Client: A lysine sits between prolines in a loop of my target, a bacterial DUF4019 domain-containing protein. How does my nanobody meet it?

The target is MKPVLLSLACFGLLNFLPAQAAAPDGVEKAKLAAQHWLALTDRQQYAQSWQQAAGFFKASIPQSTWVKALKTNRAPLGRLKSRQLKFSAFTKTLPKAPKGNYVLLHYRSVFERQANVTETVTTLLDKGGVWRVAGYSIQR

The starting nanobody is QVQLVESGGGLVQAGGSLRLSCAASGFIYIFYEMAWYRQAPGKEREWVAAIRWYDGSTKYADSVKGRFTISRDNAKNTVYLQMNSLKPEDTAVYYCYVDLYGEYWGQGTQVTVSA

The two are predicted to dock like this:
Amino acid sequence: MKPVLLSLACFGLLNFLPAQAAAPDGVEKAKLAAQHWLALTDRQQYAQSWQQAAGFFKASIPQSTWVKALKTNRAPLGRLKSRQLKFSAFTKTLPKAPKGNYVLLHYRSVFERQANVTETVTTLLDKGGVWRVAGYSIQR
Amino acid sequence: QVQLVESGGGLVQAGGSLRLSCAASGFIYIFYEMAWYRQAPGKEREWVAAIRWYDGSTKYADSVKGRFTISRDNAKNTVYLQMNSLKPEDTAVYYCYVDLYGEYWGQGTQVTVSA
């Protein structure tokens, strides 16, 4: 069963509008942060990818565990051949996470040793107003 | 590839204890909940306990509260189920579970509690 992204909520005409979407440049900043971060993984700079991750993420997983996971799960795929962003969505509520500002990004990617890979990057607006990566998964 | 591998099952006498482990791999993500389910012969699979990864908050089914403890080791990306005061009705195959925009299950580990 694939995860289902949040559907558009219906709002009544008389309700106060909640602050539910980032400005377009916020989403674009999140896309750039993810792009930069993915480039670190593509160059096998796994320790730097941990260093540039969000504070929540760094507090939840040690650097050595992160590096090992990428060496096990990303490195065997080989060099990136193509990466295409297929989907992006802003949300203030991400399942199993604290309320915040998140952009979920789904890529369709082709690597030297594996075609048809889905990469999912979760970014959050971290301290200092900086978008940083807080999650990464690879599905083949 | 997301993988969940359970271990620690076995045969134990009523009143005894077992500790199950679930080693997770194939993802680096902190906004998830890992859970244990169990399935006794002839019954539906039932939820037992869950732990939310980023803050460690836990939930338990009423049938196991006070006897079972779920915990995690972030460095090993592993979840544990400490099962104390075991009863014959705890006999089941225990499964590790995670929802990462899709459902992932371990292979299961048999727990048998003899009278």

Consultant: That lysine is the target's K96, and the binder's E33 and R52 rest against it. The binder's F31 and Y54 lie along the same loop, while its I28 and I30 reach the target's helices. Numbering runs sequentially along each chain, not by an antibody scheme. All structures and binding outcomes here are computed, and none is measured.

Client: What happens with I28L, F31M, Y32Q and E103L together?

Consultant: This candidate ranks lower than the start and has no reliable pose. In the start, I28 in CDR1 lies against the target's F57, W66, A69 and L70, and F31 against its L94, A97, P98, Y102 and L124. Reshaping both may spoil a hydrophobic fit, but no single swap can be blamed.

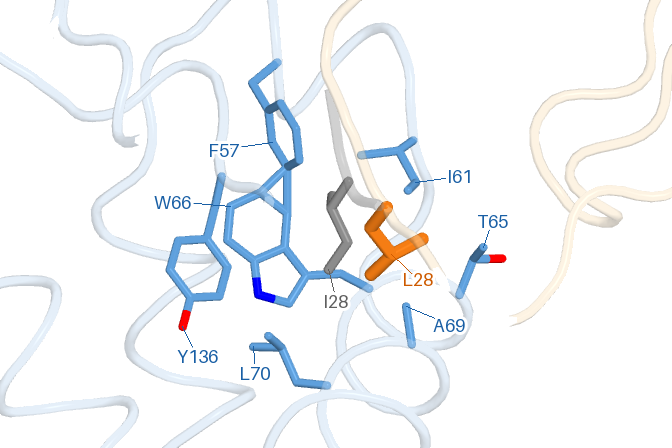
I28L is overlaid on the earlier pose near the target's F57, W66 and L70, with the old side chain gray, the new one orange and target residues blue. These views use one predicted model apiece and draw its polar contacts as dashes; the description keeps to bonds found in a majority of the models.

Client: And R52P, in CDR2?

Consultant: It scores below the start. The arginine leans on the target's K96, and with proline no dependable placement emerges. Proline lacks that reach and restricts the backbone, either of which could matter.

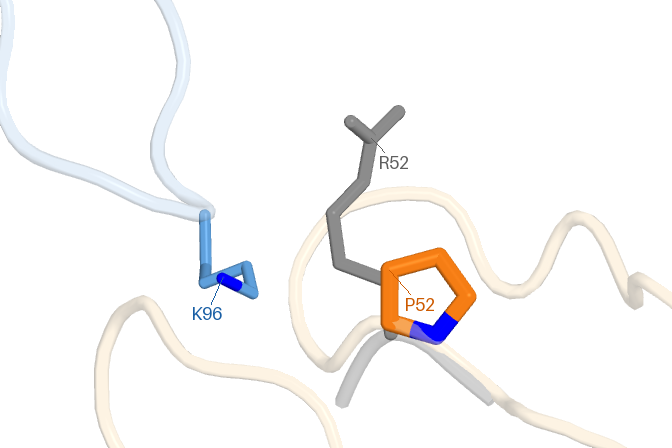
R52P is overlaid on the earlier pose beside the target's K96.

Client: How about I28E, Y29T, Y101E and E103T?

Consultant: The set is predicted to impair binding, and its pose is uncertain. I28E brings a charge to a hydrophobic patch, while Y29T removes a ring from the target's T122 and G135. Both are plausible costs, though they can't be separated from the CDR3 swaps.

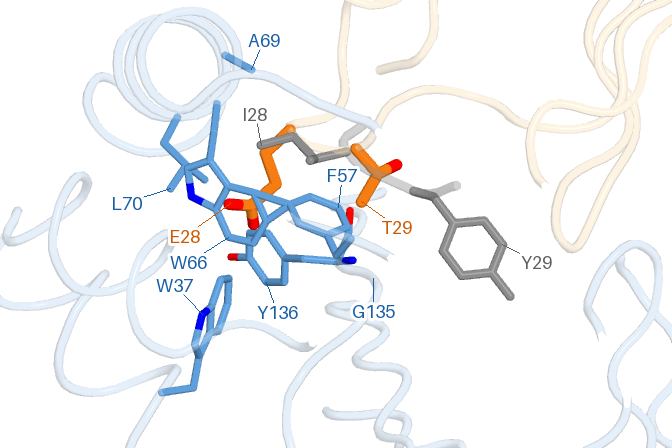
I28E and Y29T are overlaid on the earlier pose near the target's F57, W66, G135 and Y136.

Client: What does I30W do?

Consultant: It ranks lower, so the start remains the incumbent. I30 in CDR1 nestles against the target's F56, F57 and S60. The tryptophan version isn't placed with confidence, perhaps because its ring is too bulky for that spot.

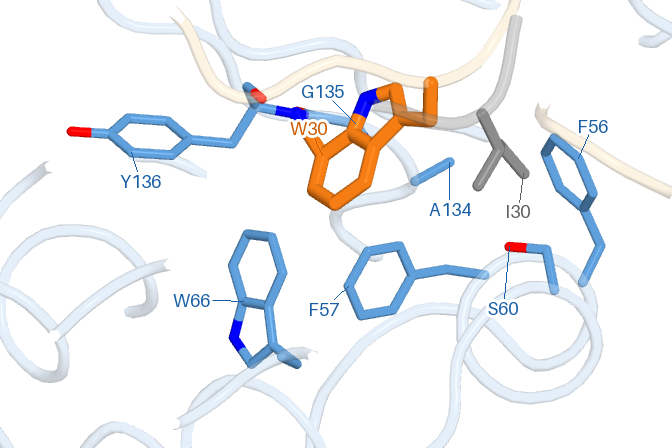
I30W appears with the target's F56, F57 and S60.

Client: And E33D?

Consultant: That is predicted to be tolerated, ranking about level. The shorter CDR1 acid still touches the target's K96, which gains a contact with the binder's F31 and a salt bridge with its D99. The binder's Y104 loses its hydrogen bond to the target's Q139. The changes may offset each other, and the incumbent stays.

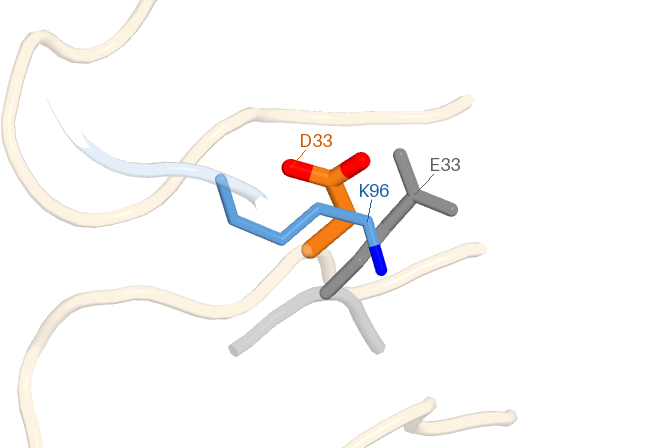
E33D is shown beside the target's K96.

Client: What about F27I, E33D, W53Y and L100F combined?

Consultant: This candidate scores above the start and becomes the incumbent. In CDR2, W53 only grazed the target's S60, whereas Y53 hydrogen-bonds to its backbone and sits against S60 and I61. In CDR3, L100 skimmed the target's Q139, and F100 now rests on S137. D33 keeps its K96 contact, while I27 loses the old phenylalanine's faint touch on the target's Y136 and S137.

Elsewhere, the binder's Y101 settles against Q139 as Y104 lets go, and F31 gains K96 but leaves L124. Since E33D alone is neutral, the new aromatic contacts are a reasonable explanation, but neither is tested separately.

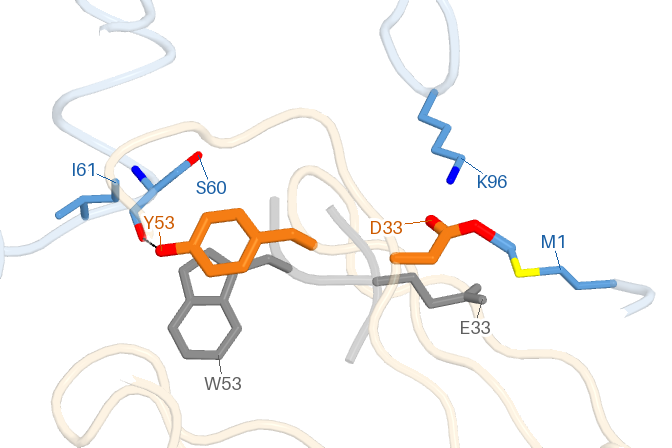
W53Y and E33D appear with the target's S60, I61 and K96.

Client: How does Y32N fare on that background?

Consultant: It ranks far lower. Y32 in CDR1 only brushes the target's K96, yet the asparagine version has no trustworthy pose. So slight a contact doesn't explain so large a drop.

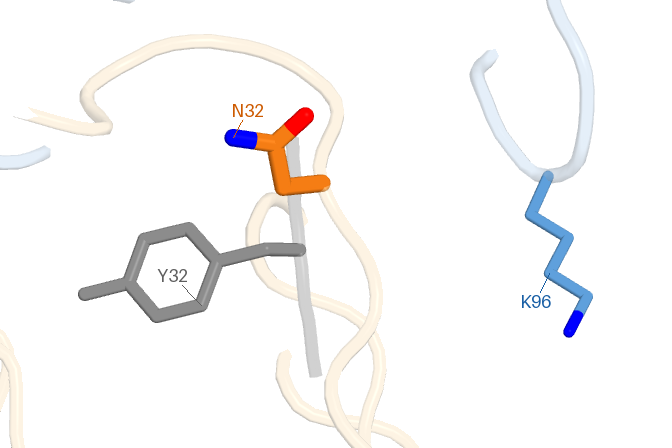
Y32N is drawn next to the target's K96.

Client: And F31L?

Consultant: It is predicted to be very damaging. The incumbent's F31 spans the target's F56, L94, K96, A97, P98 and Y102. Leucine is hydrophobic too, but gives no settled pose, which suggests that this surface needs the size and flat face of phenylalanine.

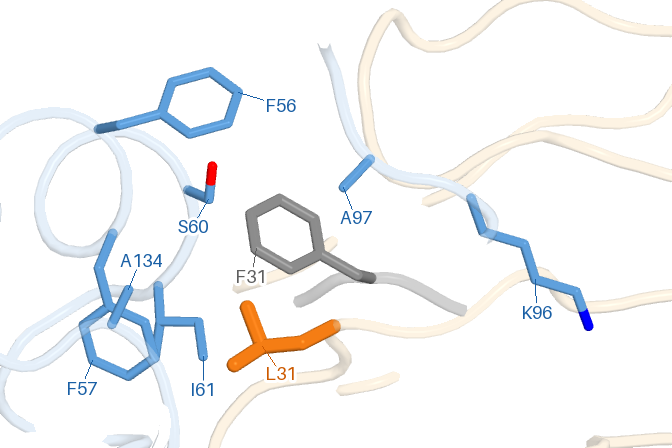
F31L is overlaid on the earlier pose near the target's F56, K96 and A97.

Client: What of Y101M, in CDR3?

Consultant: That scores far below the incumbent. The tyrosine lies across the target's strand residues S137 and Q139, and the methionine version can't be placed reliably. A flexible, nonpolar chain may be a poor partner for those polar residues.

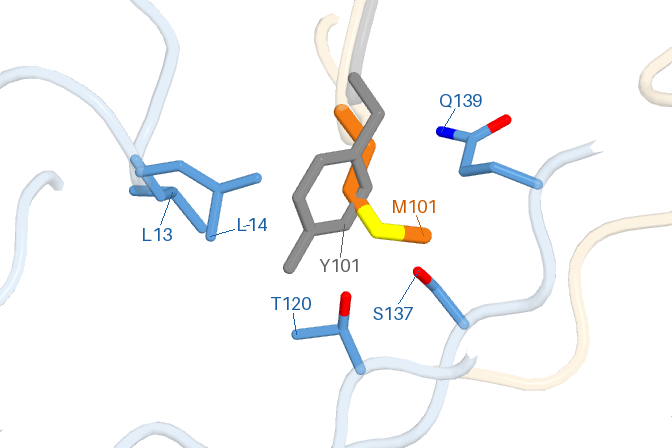
Y101M is overlaid on the earlier pose near the target's T120, S137 and Q139.

Client: And Y54I?

Consultant: It is predicted to impair binding severely, leaving the pose in doubt. Y54 in CDR2 covers the target's F56, K96, A97 and P98. Aromatic rings stack well against proline and the stem of lysine, and a short, branched isoleucine probably can't cover the same area.

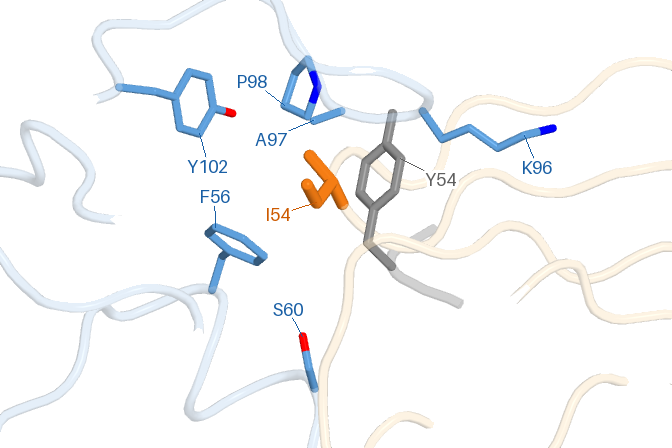
Y54I appears with the target's F56, K96, A97 and P98.

Client: How does Y101F compare?

Consultant: It ranks far lower, with no firm pose. Phenylalanine keeps the ring that met the target's S137 and Q139 and drops only the hydroxyl. Methionine lacks that group too, so it may be what counts, although the incumbent shows no hydrogen bond from it to the target.

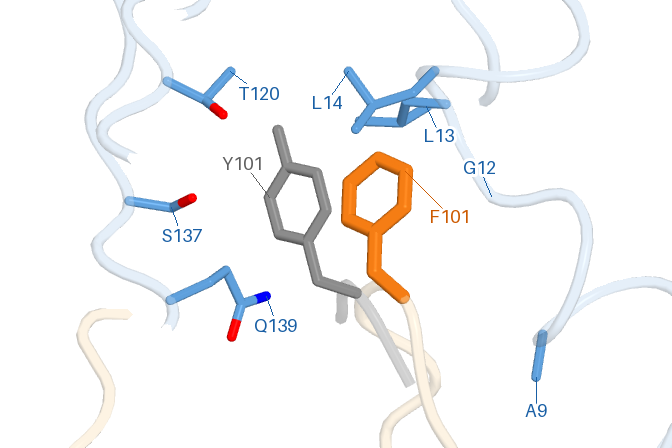
Y101F is overlaid on the earlier pose near the target's T120, S137 and Q139.

Client: What about E103F?

Consultant: This candidate scores far below the incumbent and isn't docked convincingly. E103 in CDR3 has no lasting contact with the target, so the interface offers no explanation. Trading a charge for a hydrophobic ring might disturb the loop itself.

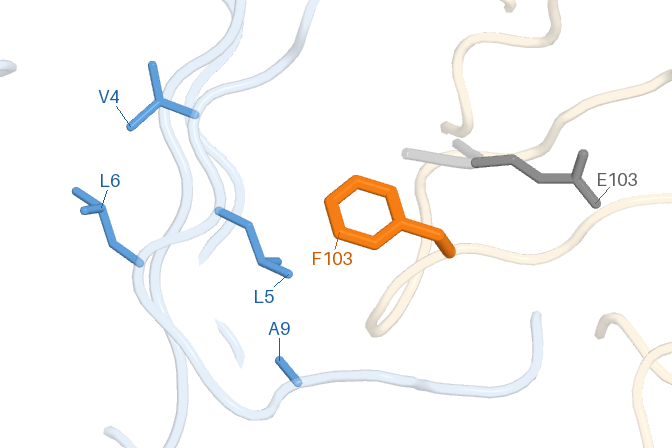
E103F is shown with the target's V4, L5, L6 and A9.

Client: And M34L?

Consultant: It is predicted to be advantageous, and the candidate becomes the incumbent. Neither methionine nor leucine at this CDR1 position touches the target consistently. Position 34 usually faces a nanobody's core, so leucine may support the loop differently, but that is an inference.

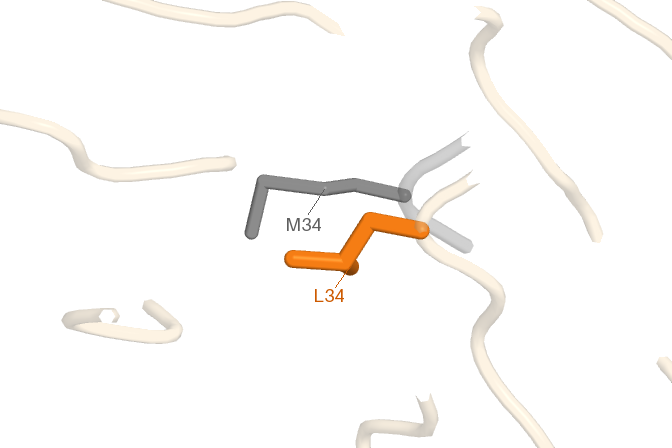
M34L is shown with no target residue close enough to draw.

Client: What does Y32N do with L34 in place?

Consultant: Here it ranks higher, and it is carried forward. The tyrosine's glancing contact with the target's K96 becomes a hydrogen bond from asparagine. CDR1 also rearranges: I27 gains the target's W66, L70 and N73, while I28 leaves W66 and A69. The binder's Q1 loses a backbone hydrogen bond to N73.

The same swap ranks far lower with M34, the only difference between the two backgrounds. Asparagine's benefit therefore seems to depend on how the loop is supported.

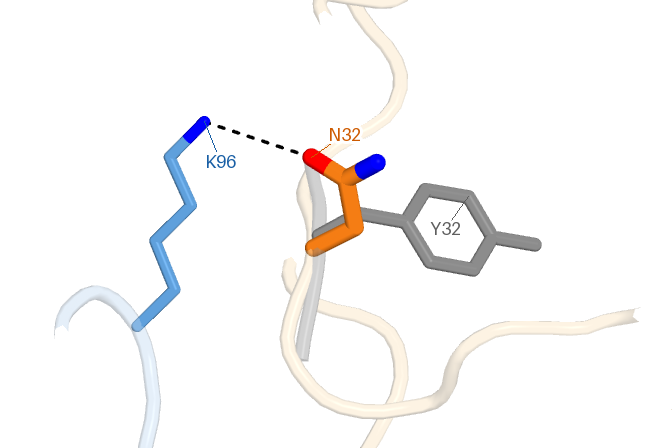
Y32N appears beside the target's K96.

Client: And F31Y?

Consultant: It is predicted to be strongly damaging. F31 now sits among the target's L94, A97, Y102, T122 and A134, and tyrosine yields no credible pose. Its hydroxyl may be hard to fit or bury there. Together with the leucine result, that points to a close requirement for both shape and nonpolar character.

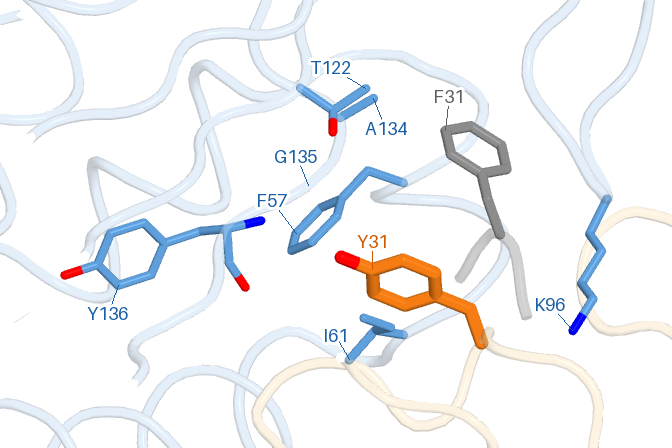
F31Y is overlaid on the earlier pose near the target's K96, T122 and A134.

Client: What about G26M?

Consultant: It scores far below the incumbent, and its placement is unresolved. G26 at the start of CDR1 just skirts the target's A69 and N73. A long side chain could crowd that helix, or the loop may need glycine's backbone freedom.

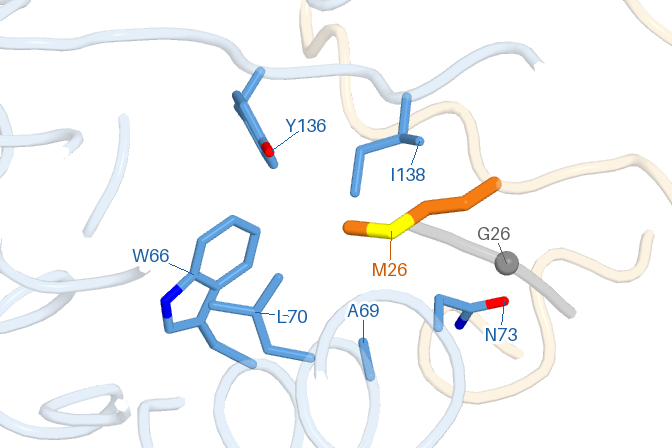
G26M is shown with the target's W66, A69, L70 and N73.

Client: Which design comes out best overall?

Consultant: The one carrying F27I, Y32N, E33D, M34L, W53Y and L100F. It ranks far higher than the start, and its predicted interface is moderately confident.

Its sequence is QVQLVESGGGLVQAGGSLRLSCAASGIIYIFNDLAWYRQAPGKEREWVAAIRYYDGSTKYADSVKGRFTISRDNAKNTVYLQMNSLKPEDTAVYYCYVDFYGEYWGQGTQVTVSA

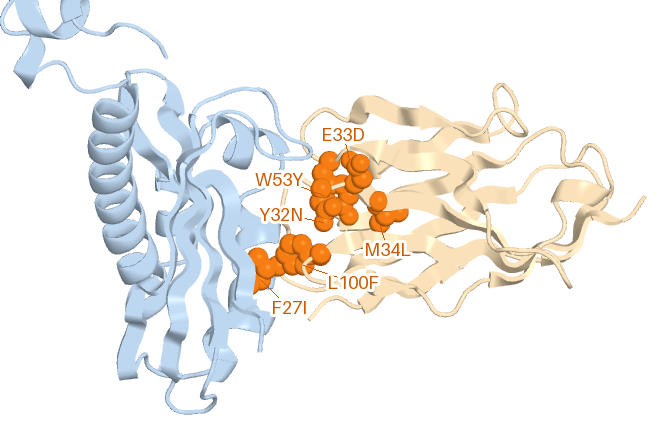
The final complex shows the target in pale blue, the binder in pale orange and the side chains that differ from the start as orange spheres.

Client: So what does this target want from a binder?

Consultant: The predictions favor a CDR1 that lays compact hydrophobic side chains on the target's helices: I27 on W66 and L70, I28 on I61, and I30 on F56 and F57. They favor phenylalanine at binder position 31 and tyrosine at 54 against the loop running from the target's L94 to P98. That loop's K96 is met by the binder's R52, an acid at 33 and, with L34 present, a hydrogen bond from N32.

The target's strands take aromatic residues, with the binder's Y29 hydrogen-bonding to T122, F100 on S137, and Y101 on T120 and Q139. The framework's N74 and A75 add hydrogen bonds to the target's S60 and T65.

The predictions argue against methionine at binder position 26, tryptophan at 30, proline at 52, isoleucine at 54 and phenylalanine at 103. They also discourage replacing F31 or Y101, even with a close chemical relative.